Scientist: The target is bacterial methionine aminopeptidase: MVEIKTAAELALMRRASGIVAEVLALLKMEVRPGISTAELNSLAERGIRAREALPAFLGYRGYPAALCVSINEEVVHGIPDAKRIVRDGDLVSLDLGAVYRGFYGDAAITVAVGTVGPERSRLMEVTEASLSAALSEVRSGARLGDVCHAVEKLVTKNGMSVVREFTGHGIGRHLHEEPSIPNYGKPGTGVTLRPGMTLAIEPMVCLGNPGVVVKSDGWTAVSADGSCTAHFEHTVAVTEAGCEILSVISHG

The starting nanobody, numbered sequentially along its chain, is: EVQLVESGGGLVQAGDSLRLSCTASGRTPSLIYVAWFRQAPGKEREFVSVIDRYEGSTDYADSVRGRFSISADSAKNTVYLQMNSLKPEDTAVYYCAVLNALGRANPSDPNLYAHWGQGTQVTVSS

Structure prediction before any mutation:
């Protein structure tokens, strides 16, 4: 059953998701050659706690950090570490969650470090555009398959591959709620969207062939062919005529 | 490092039941997705069943749906596969595997699993 949030619950989710957006914006400014992924994680954790929220990922299912930092061929769930250093030319995906008064927000961005080549630049652009394409399909009465297909359509049209092994999800009082939101879908199928549903939509794209494997650390997912990857995510609420992006910086 | 030990396999006749166990030990395992896969002689490893121990949801391959049941005992760090109405086609080495995922995963792909048990043989005679 997909949960419908009340106006009061949505207000809490706006704050939780907004905190994530604020901290991700700060992290983006700090990503540079020579910074360790552990330093980025420390900044993320402090940023969340300073805003009276808790890091959603820390301890969740045993995950050991507040921030997932996934570099180049690493799709998701890269573990921050003092020996993992960001370098010029990297694509760095930053995925962060926060809990604010019992409600979750979840978002991700990919950052180009220094000078990246045209293929990596195009990968970022296509991945972010696929998120926008999915969001343009979100409205009351839409089918989830239409939303998921919009990602798949744009990505494959550009000669790239969607990650099929991990999905987006509903979000609310729990980090992961129904429904699962794949990066692919059949138009006209799936859950019918209704106002007050809250969704984490998160395209994950490989520059090369499809296929992902998990490294021996048990967490980090990497493209099987070693090609570069990108990840973008927003937490959104379904509205009558569209969606509200909750994971934005608030101008209150 | 997680270590997984399967038990409960054996030789049975068609129509019989068996219960397989998968017990985890080692470094504090996050046993998020615990899955059973099987491999018959000359075939690829195939998905049998999975439990998401955090959400409690389960899933099954079509070939075993309605006959097999997966469950977990958190107190014992053990996952069970109850196999009813066994058929000769169920003959295989059964492996348990663990996938830890922060995000929501499609857990039927064996390539996602980094940690596997050594397997237990199930033989179903006709």
């Amino acid at each position: 059953m997909v949960e419908i949030k009340t106006a009061a619950e949505l207000a809490l989710m706006r704050r939780a998701s907004g905190i994530v957006a604020e901290v991700l914006a700060l992290l983006k400014m700090e990503v540079r050659p020579g910074i360790s992924t552990a330093e980025l994680n420390s900044l993320a954790e402090r940023g969340i706690r300073a805003r009276e929220a808790l890091p959603a990922f820390l301890g969740y299912r045993g995950y050991p950090a507040a921030l997932c930092v996934s570099i180049n061929e690493e799709v998701v769930h890269g573990i921050p570490d003092a020996k993992r250093i960001v370098r010029d030319g990297d694509l760095v995906s930053l995925d962060l969650g926060a809990v604010y008064r019992g409600f979750y927000g979840d978002a991700a961005i990919t950052v180009a470090v220094g000078t990246v080549g045209p293929e990596r630049s195009r990968l970022m652009e296509v991945t972010e555009a696929s998120l926008s394409a999915a969001l343009s399909e979100v409205r009351s009465g839409a089918r989830l398959g239409d939303v998921c297909h919009a990602v798949e359509k744009l990505v494959t049209k550009n000669g790239m591959s969607v990650v099929r092994e991990f999905t987006g999800h509903g979000i609310g009082r729990h980090l992961h709620e129904e429904p699962s939101i794949p990066n692919y879908g059949k138009p006209g199928t799936g859950v019918t969207l209704r106002p007050g549903m809250t969704l984490a939509i998160e395209p994950m794209v490989c520059l090369g062939n499809p296929g992902v494997v998990v490294k021996s650390d048990g967490w980090t997912a990497v493209s099987a062919d070693g090609s570069c990857t990108a990840h973008f995510e927003h937490t959104v609420a379904v509205t009558e005529a569209g969606c509200e992006i909750l994971s934005v910086i608030s101008h209150g | 490092e997680v270590q997984l030990v399967e038990s409960g396999g054996g030789l049975v006749q068609a129509g019989d039941s068996l219960r397989l166990s998968c017990t985890a030990s080692g470094r504090t395992p996050s046993l998020i997705y615990v899955a059973w896969f099987r491999q018959a002689p000359g075939k690829e490893r195939e998905f049998v069943s999975v439990i998401d121990r955090y959400e409690g949801s389960t899933d099954y391959a079509d070939s075993v749906r309605g006959r097999f049941s997966i469950s977990a005992d958190s107190a014992k760090n053990t996952v069970y596969l109850q196999m009813n109405s066994l058929k000769p086609e169920d003959t295989a080495v059964y492996y348990c595997a663990v996938l830890n995922a922060l995000g929501r995963a499609n857990p039927s792909d064996p390539n996602l699993y980094a940690h596997w048990g050594q397997g237990t043989q199930v033989t179903v005679s006709s």

Colleague: All structures and outcomes here come from computational prediction, so real binding may differ.

Scientist: What does L102W, in the nanobody's CDR3, do?

Colleague: It is expected to bind about as well as the starting sequence, which remains the parent. Leucine rests against the target's F57, Y60, Y63 and H77, and tryptophan also reaches C68, H176 and W219. The pocket seems to accept a larger hydrophobic group, but contacts lost nearby, including binder G103's hydrogen bond to target H77, may offset the gain.

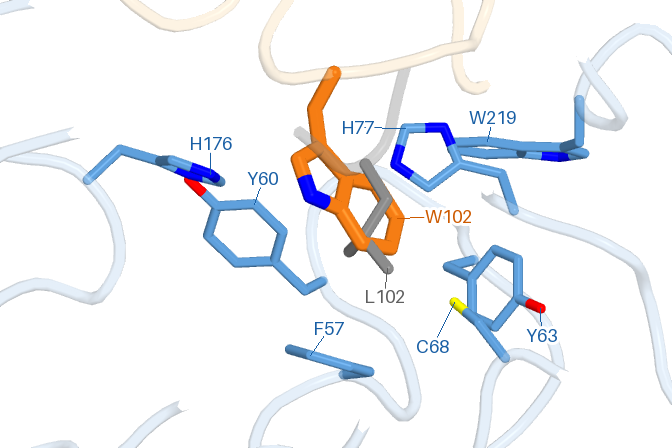
L102W beside target F57, Y60, Y63, H77 and W219, with the old side chain gray, the new one orange and target residues blue. In every panel, a dashed line is a polar contact in that particular model; a bond that most other predictions lack is treated as absent in the text.

Scientist: And A105K, further along that loop?

Colleague: This candidate is expected to be a much weaker binder. Alanine sits against the target's F166, while lysine leaves the complex without a reliable predicted arrangement. A long, charged side chain may fit poorly beside that ring.

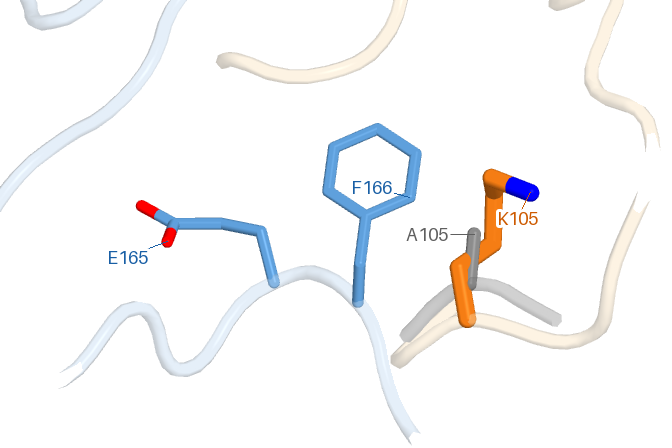
A105K with target E165 and F166.

Scientist: What about N106G?

Colleague: Again, a far weaker binder is expected. Asparagine hydrogen-bonds to the backbone of target R164, lies against E165 and pairs with it backbone to backbone. The glycine version cannot be placed with confidence. Glycine could still make the backbone bond, so added flexibility or lost packing may be responsible.

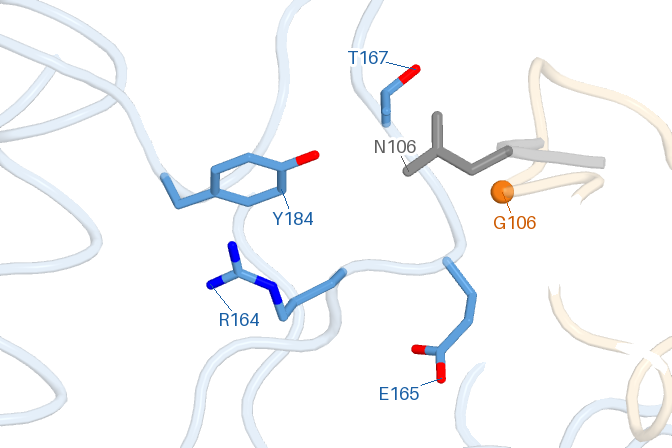
N106G with target R164, E165, T167 and Y184.

Scientist: How does L102D fare?

Colleague: It is expected to be a much weaker binder, and no dependable binding geometry emerges. Burying a charge among the target's aromatic rings is probably costly, whereas leucine and tryptophan both offer them a nonpolar surface.

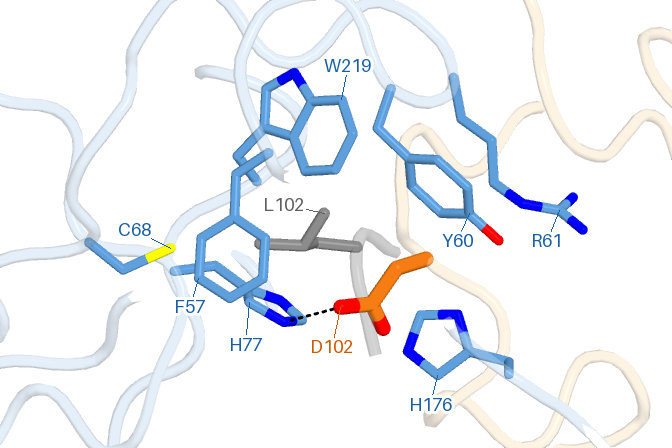
L102D with target F57, Y60, H77 and W219.

Scientist: What happens with Y33I+A101T+N106V+P107Y?

Colleague: This candidate is expected to be a stronger binder and becomes the parent sequence. In CDR1, I33 packs against the target's R61, which tyrosine only grazed. In CDR3, T101 preserves a backbone hydrogen bond to R61, and Y107 just reaches it, where proline had no lasting contact. V106 gives up the bond to target R164 but keeps the backbone pairing and packing with E165. Closer packing around R61 may help, though no single mutation can take the credit.

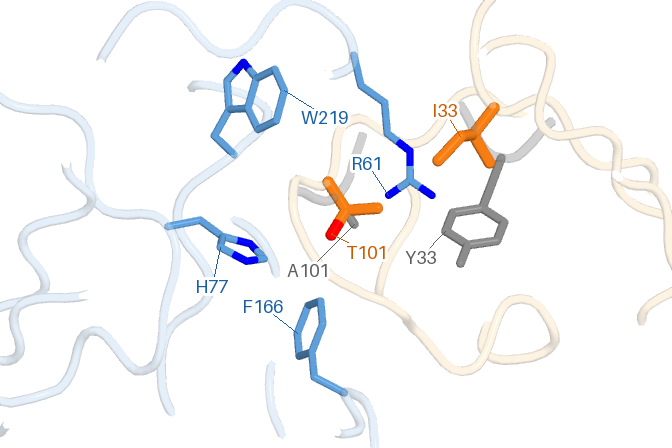
A101T and Y33I with target R61, H77, F166 and W219.

Scientist: Does N111S change anything on this parent?

Colleague: Predicted binding is essentially unchanged, so N111 stays. This CDR3 asparagine only skims the target strand from V212 to V214, and serine does much the same.

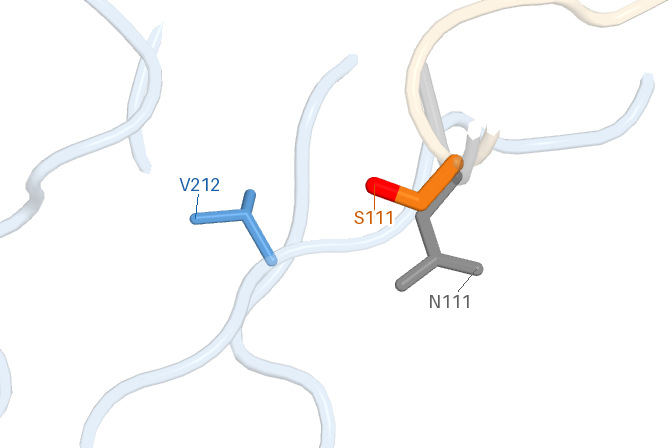
N111S with target V212.

Scientist: What if one mutation is reversed, with T101A?

Colleague: An equally strong binder is expected, and the parent keeps T101. Both residues bond to target R61 through their backbone. That suggests the earlier gain comes mainly from the other three mutations.

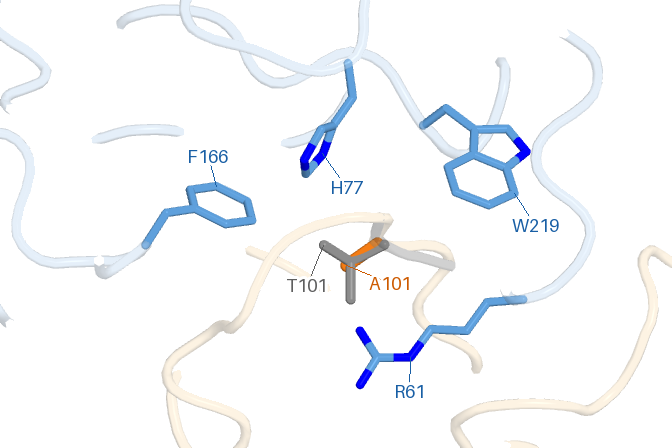
T101A with target R61, H77, F166 and W219.

Scientist: And A114L, near the end of CDR3?

Colleague: That is expected to give a stronger binder, and it is carried forward. Alanine hardly reaches the target's K215 and G218, whereas leucine settles against V214 and S216. The longer nonpolar side chain plausibly fills space at the interface's edge. Binder E55 also gains packing against target Y60.

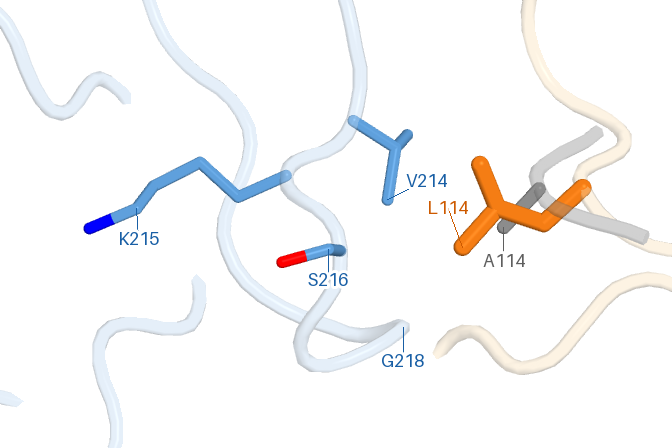
A114L with target V214, K215, S216 and G218.

Scientist: How about I33W+Y54V+E55Y+R104W?

Colleague: The expectation is a far weaker binder, with no trustworthy model of the complex. In the parent, I33 and the CDR2 residues Y54 and E55 gather around target Y60 and R61. Binder R104 forms a salt bridge with target E178, hydrogen-bonds to S180 and lies against H169 and H176. Tryptophan cannot replace that charge pairing, but any of the four mutations could contribute.

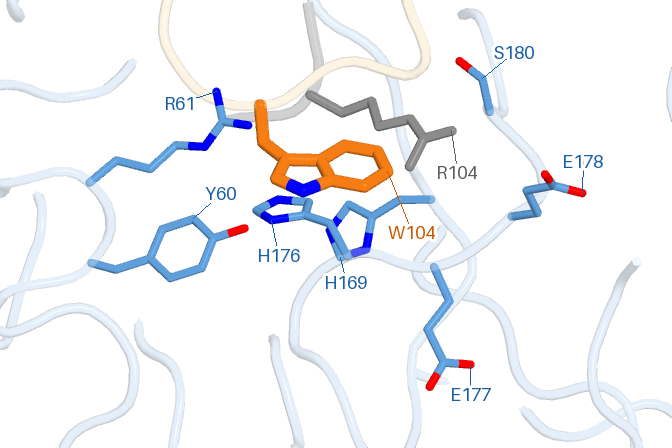
R104W with target H169, H176, E177, E178 and S180.

Scientist: What does D109A do?

Colleague: It is expected to make a stronger binder, and the parent sequence takes it on. This CDR3 aspartate sits close to the target's E165, so alanine probably relieves repulsion between two negative charges, despite making little contact itself. Binder N111 now hydrogen-bonds to E165 and to the backbone of target V212.

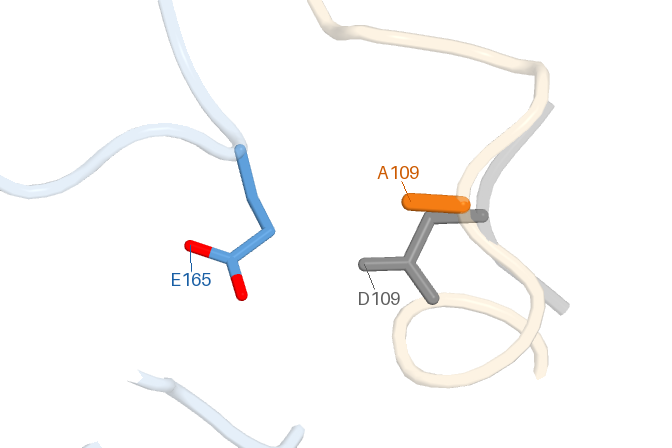
D109A with target E165.

Scientist: What comes of G103D+A105F+V106A+L114M?

Colleague: A weaker binder is expected, so none is kept. D103 retains a backbone bond to target R61 but brings negative charge close to target D95 and E202. F105 still contacts target F166, A106 keeps its backbone bond to E165 but loses the packing, and M114 shifts from S216 to G218. Binder Y107 also loses a hydrogen bond it makes to R61 in the current parent. Repulsion is a plausible cause, though it is not isolated.

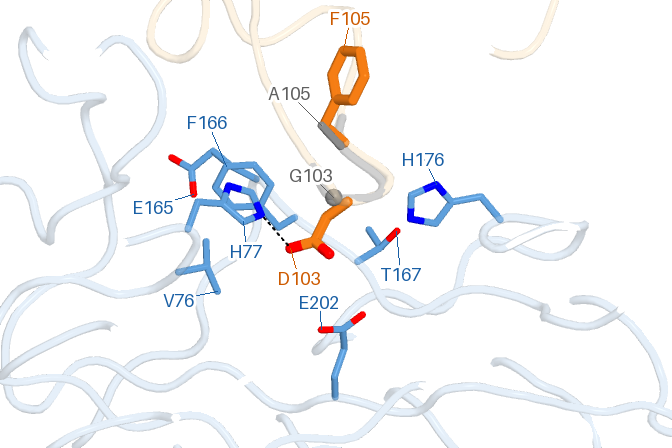
G103D and A105F with target H77, E165, F166 and E202.

Scientist: And G56D, in CDR2?

Colleague: No real change in binding is predicted, and the parent stands. Neither residue makes sustained contact with the target, so the charge seems to matter little here.

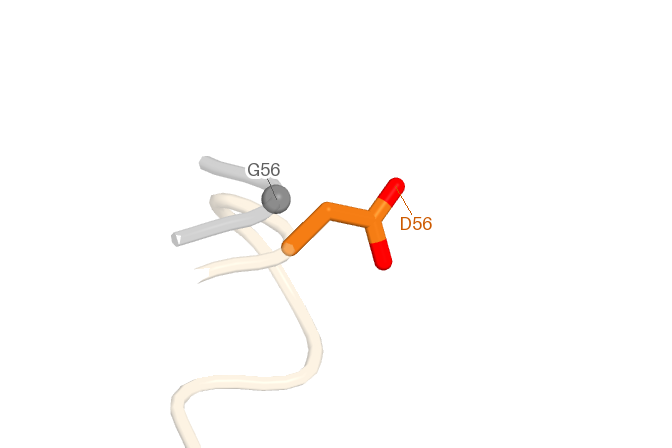
G56D, with no target residue near enough to be drawn.

Scientist: What about L102F+G103S+R104K+L114E?

Colleague: This one is expected to be a much weaker binder. F102 keeps its aromatic neighbors and adds target C68 and W219. However, S103 loses the backbone bond to target R61, and K104, although positive, makes neither the E178 salt bridge nor the S180 hydrogen bond. E114 trades target S216 for G218. Arginine's reach and flat, hydrogen-bonding tip may matter as well as its charge, but the mutations' effects cannot be separated.

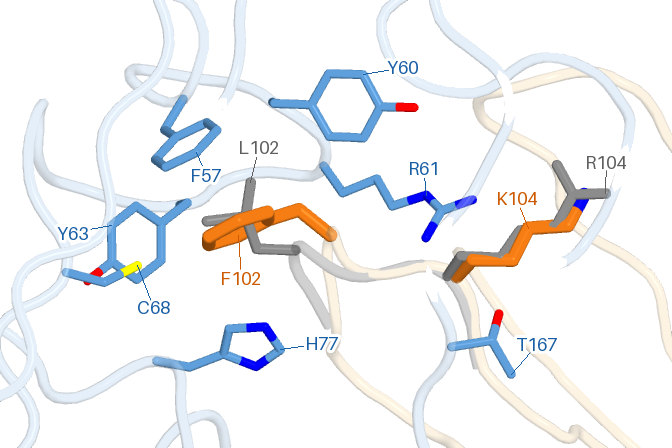
L102F and R104K with target F57, Y60, Y63, H77 and T167.

Scientist: How does A105S compare with the parent?

Colleague: It is expected to be a comparable binder, so alanine stays. Serine rests against target F166 just as alanine does. Given the lysine result, small size may matter more here than being strictly nonpolar.

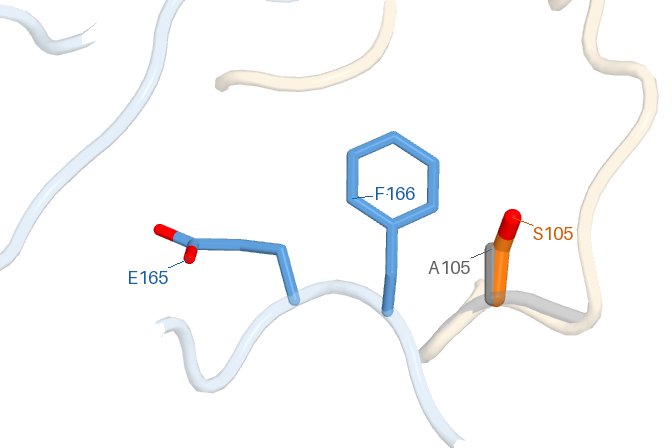
A105S with target E165 and F166.

Scientist: And S57T+T101A+R104H+L114G?

Colleague: That candidate is expected to be a weaker binder and is set aside. Binder position 57 stays clear of the target, and T101A alone makes little difference on an earlier parent. H104 gains a hydrogen bond to target T167 but loses the E178 salt bridge and the S180 bond, while G114 no longer reaches S216. Those losses are the likelier explanation.

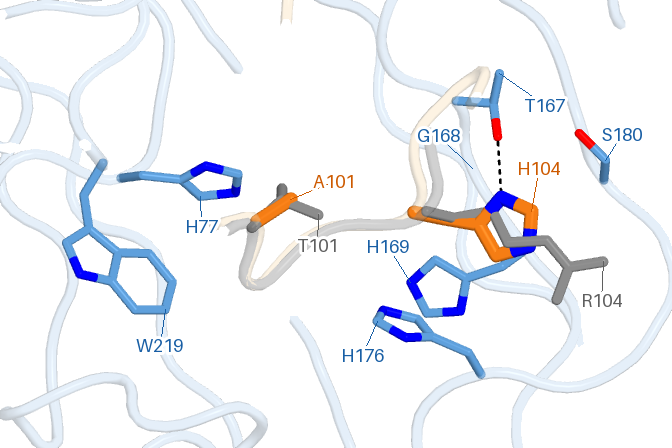
R104H and T101A with target T167, H169, H176, S180 and W219.

Scientist: What is the effect of I33Q+Y54N+R104L+Y107L?

Colleague: Here too, a weaker binder is expected. Q33 only brushes target R61, N54 leaves Y60 and R61, and L107 cannot make tyrosine's hydrogen bond to R61. L104 keeps the backbone pairing with target T167 and packs against H169 and H176, but has no charge for E178. Two parts of the interface lose contacts together, so the cost cannot be assigned to either.

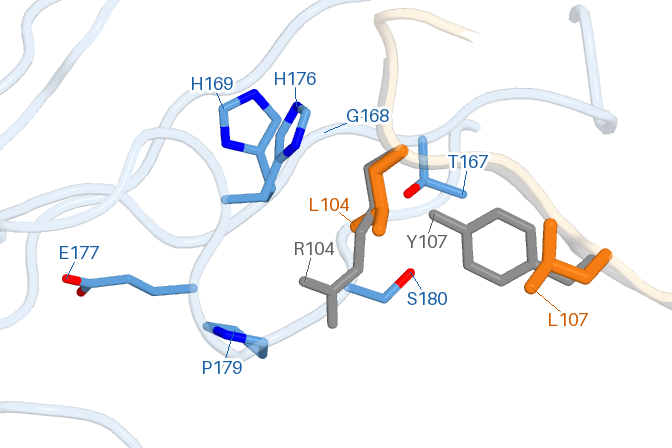
R104L and Y107L with target T167, H169, H176 and S180.

Scientist: And I33F+D52F+N100D+A105V?

Colleague: It is expected to be a far weaker binder than the parent. F33 and V105 still contact target R61 and F166, respectively. In CDR2, though, F52 abandons aspartate's salt bridge with R61, Y54 loses its packing and E55 its hydrogen bond to target Y60. In CDR3, D100 lacks asparagine's contact with target W219. Losing the CDR2 contacts may be the main problem, although no candidate tests that alone.

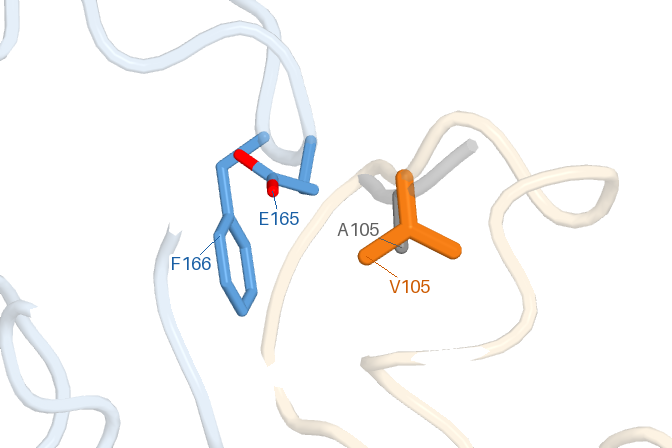
A105V with target E165 and F166.

Scientist: Which design comes out best overall?

Colleague: The one carrying Y33I+A101T+N106V+P107Y+D109A+A114L. It is expected to be a much stronger binder than the starting nanobody, and its interface is predicted with confidence. Its sequence is: EVQLVESGGGLVQAGDSLRLSCTASGRTPSLIIVAWFRQAPGKEREFVSVIDRYEGSTDYADSVRGRFSISADSAKNTVYLQMNSLKPEDTAVYYCAVLNTLGRAVYSAPNLYLHWGQGTQVTVSS

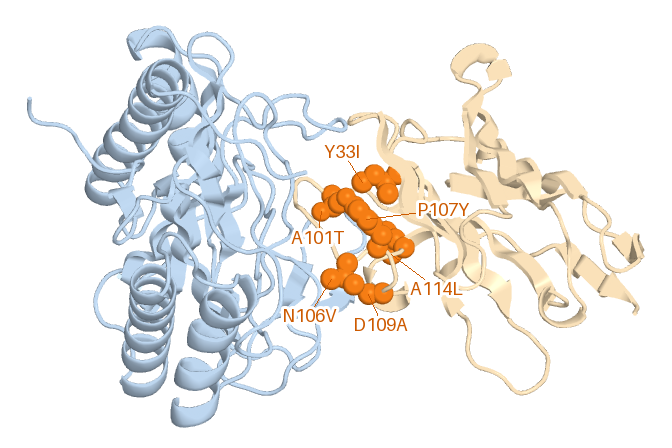
The final complex, with the target pale blue, the binder pale orange and side chains that differ from the start as orange spheres.

Scientist: So what does this target want from a binder?

Colleague: The predictions favor a CDR3 that puts a hydrophobic side chain at 102, among the target's F57, Y60, Y63 and H77. They favor small residues at 105, beside target F166, and at 106 a residue such as valine that packs on target E165 while pairing with its backbone. Alanine at 109 and leucine at 114, against target S216, each improve predicted binding alone.

On evidence from combined mutations only, they also favor glycine at 103, arginine at 104 for target E178 and S180, and surrounding target R61 with the binder's I33, D52, Y54 and Y107. The things to avoid are aspartate at 102, lysine at 105, glycine at 106, and negative charge near the target's acidic residues, at 109 and possibly 103.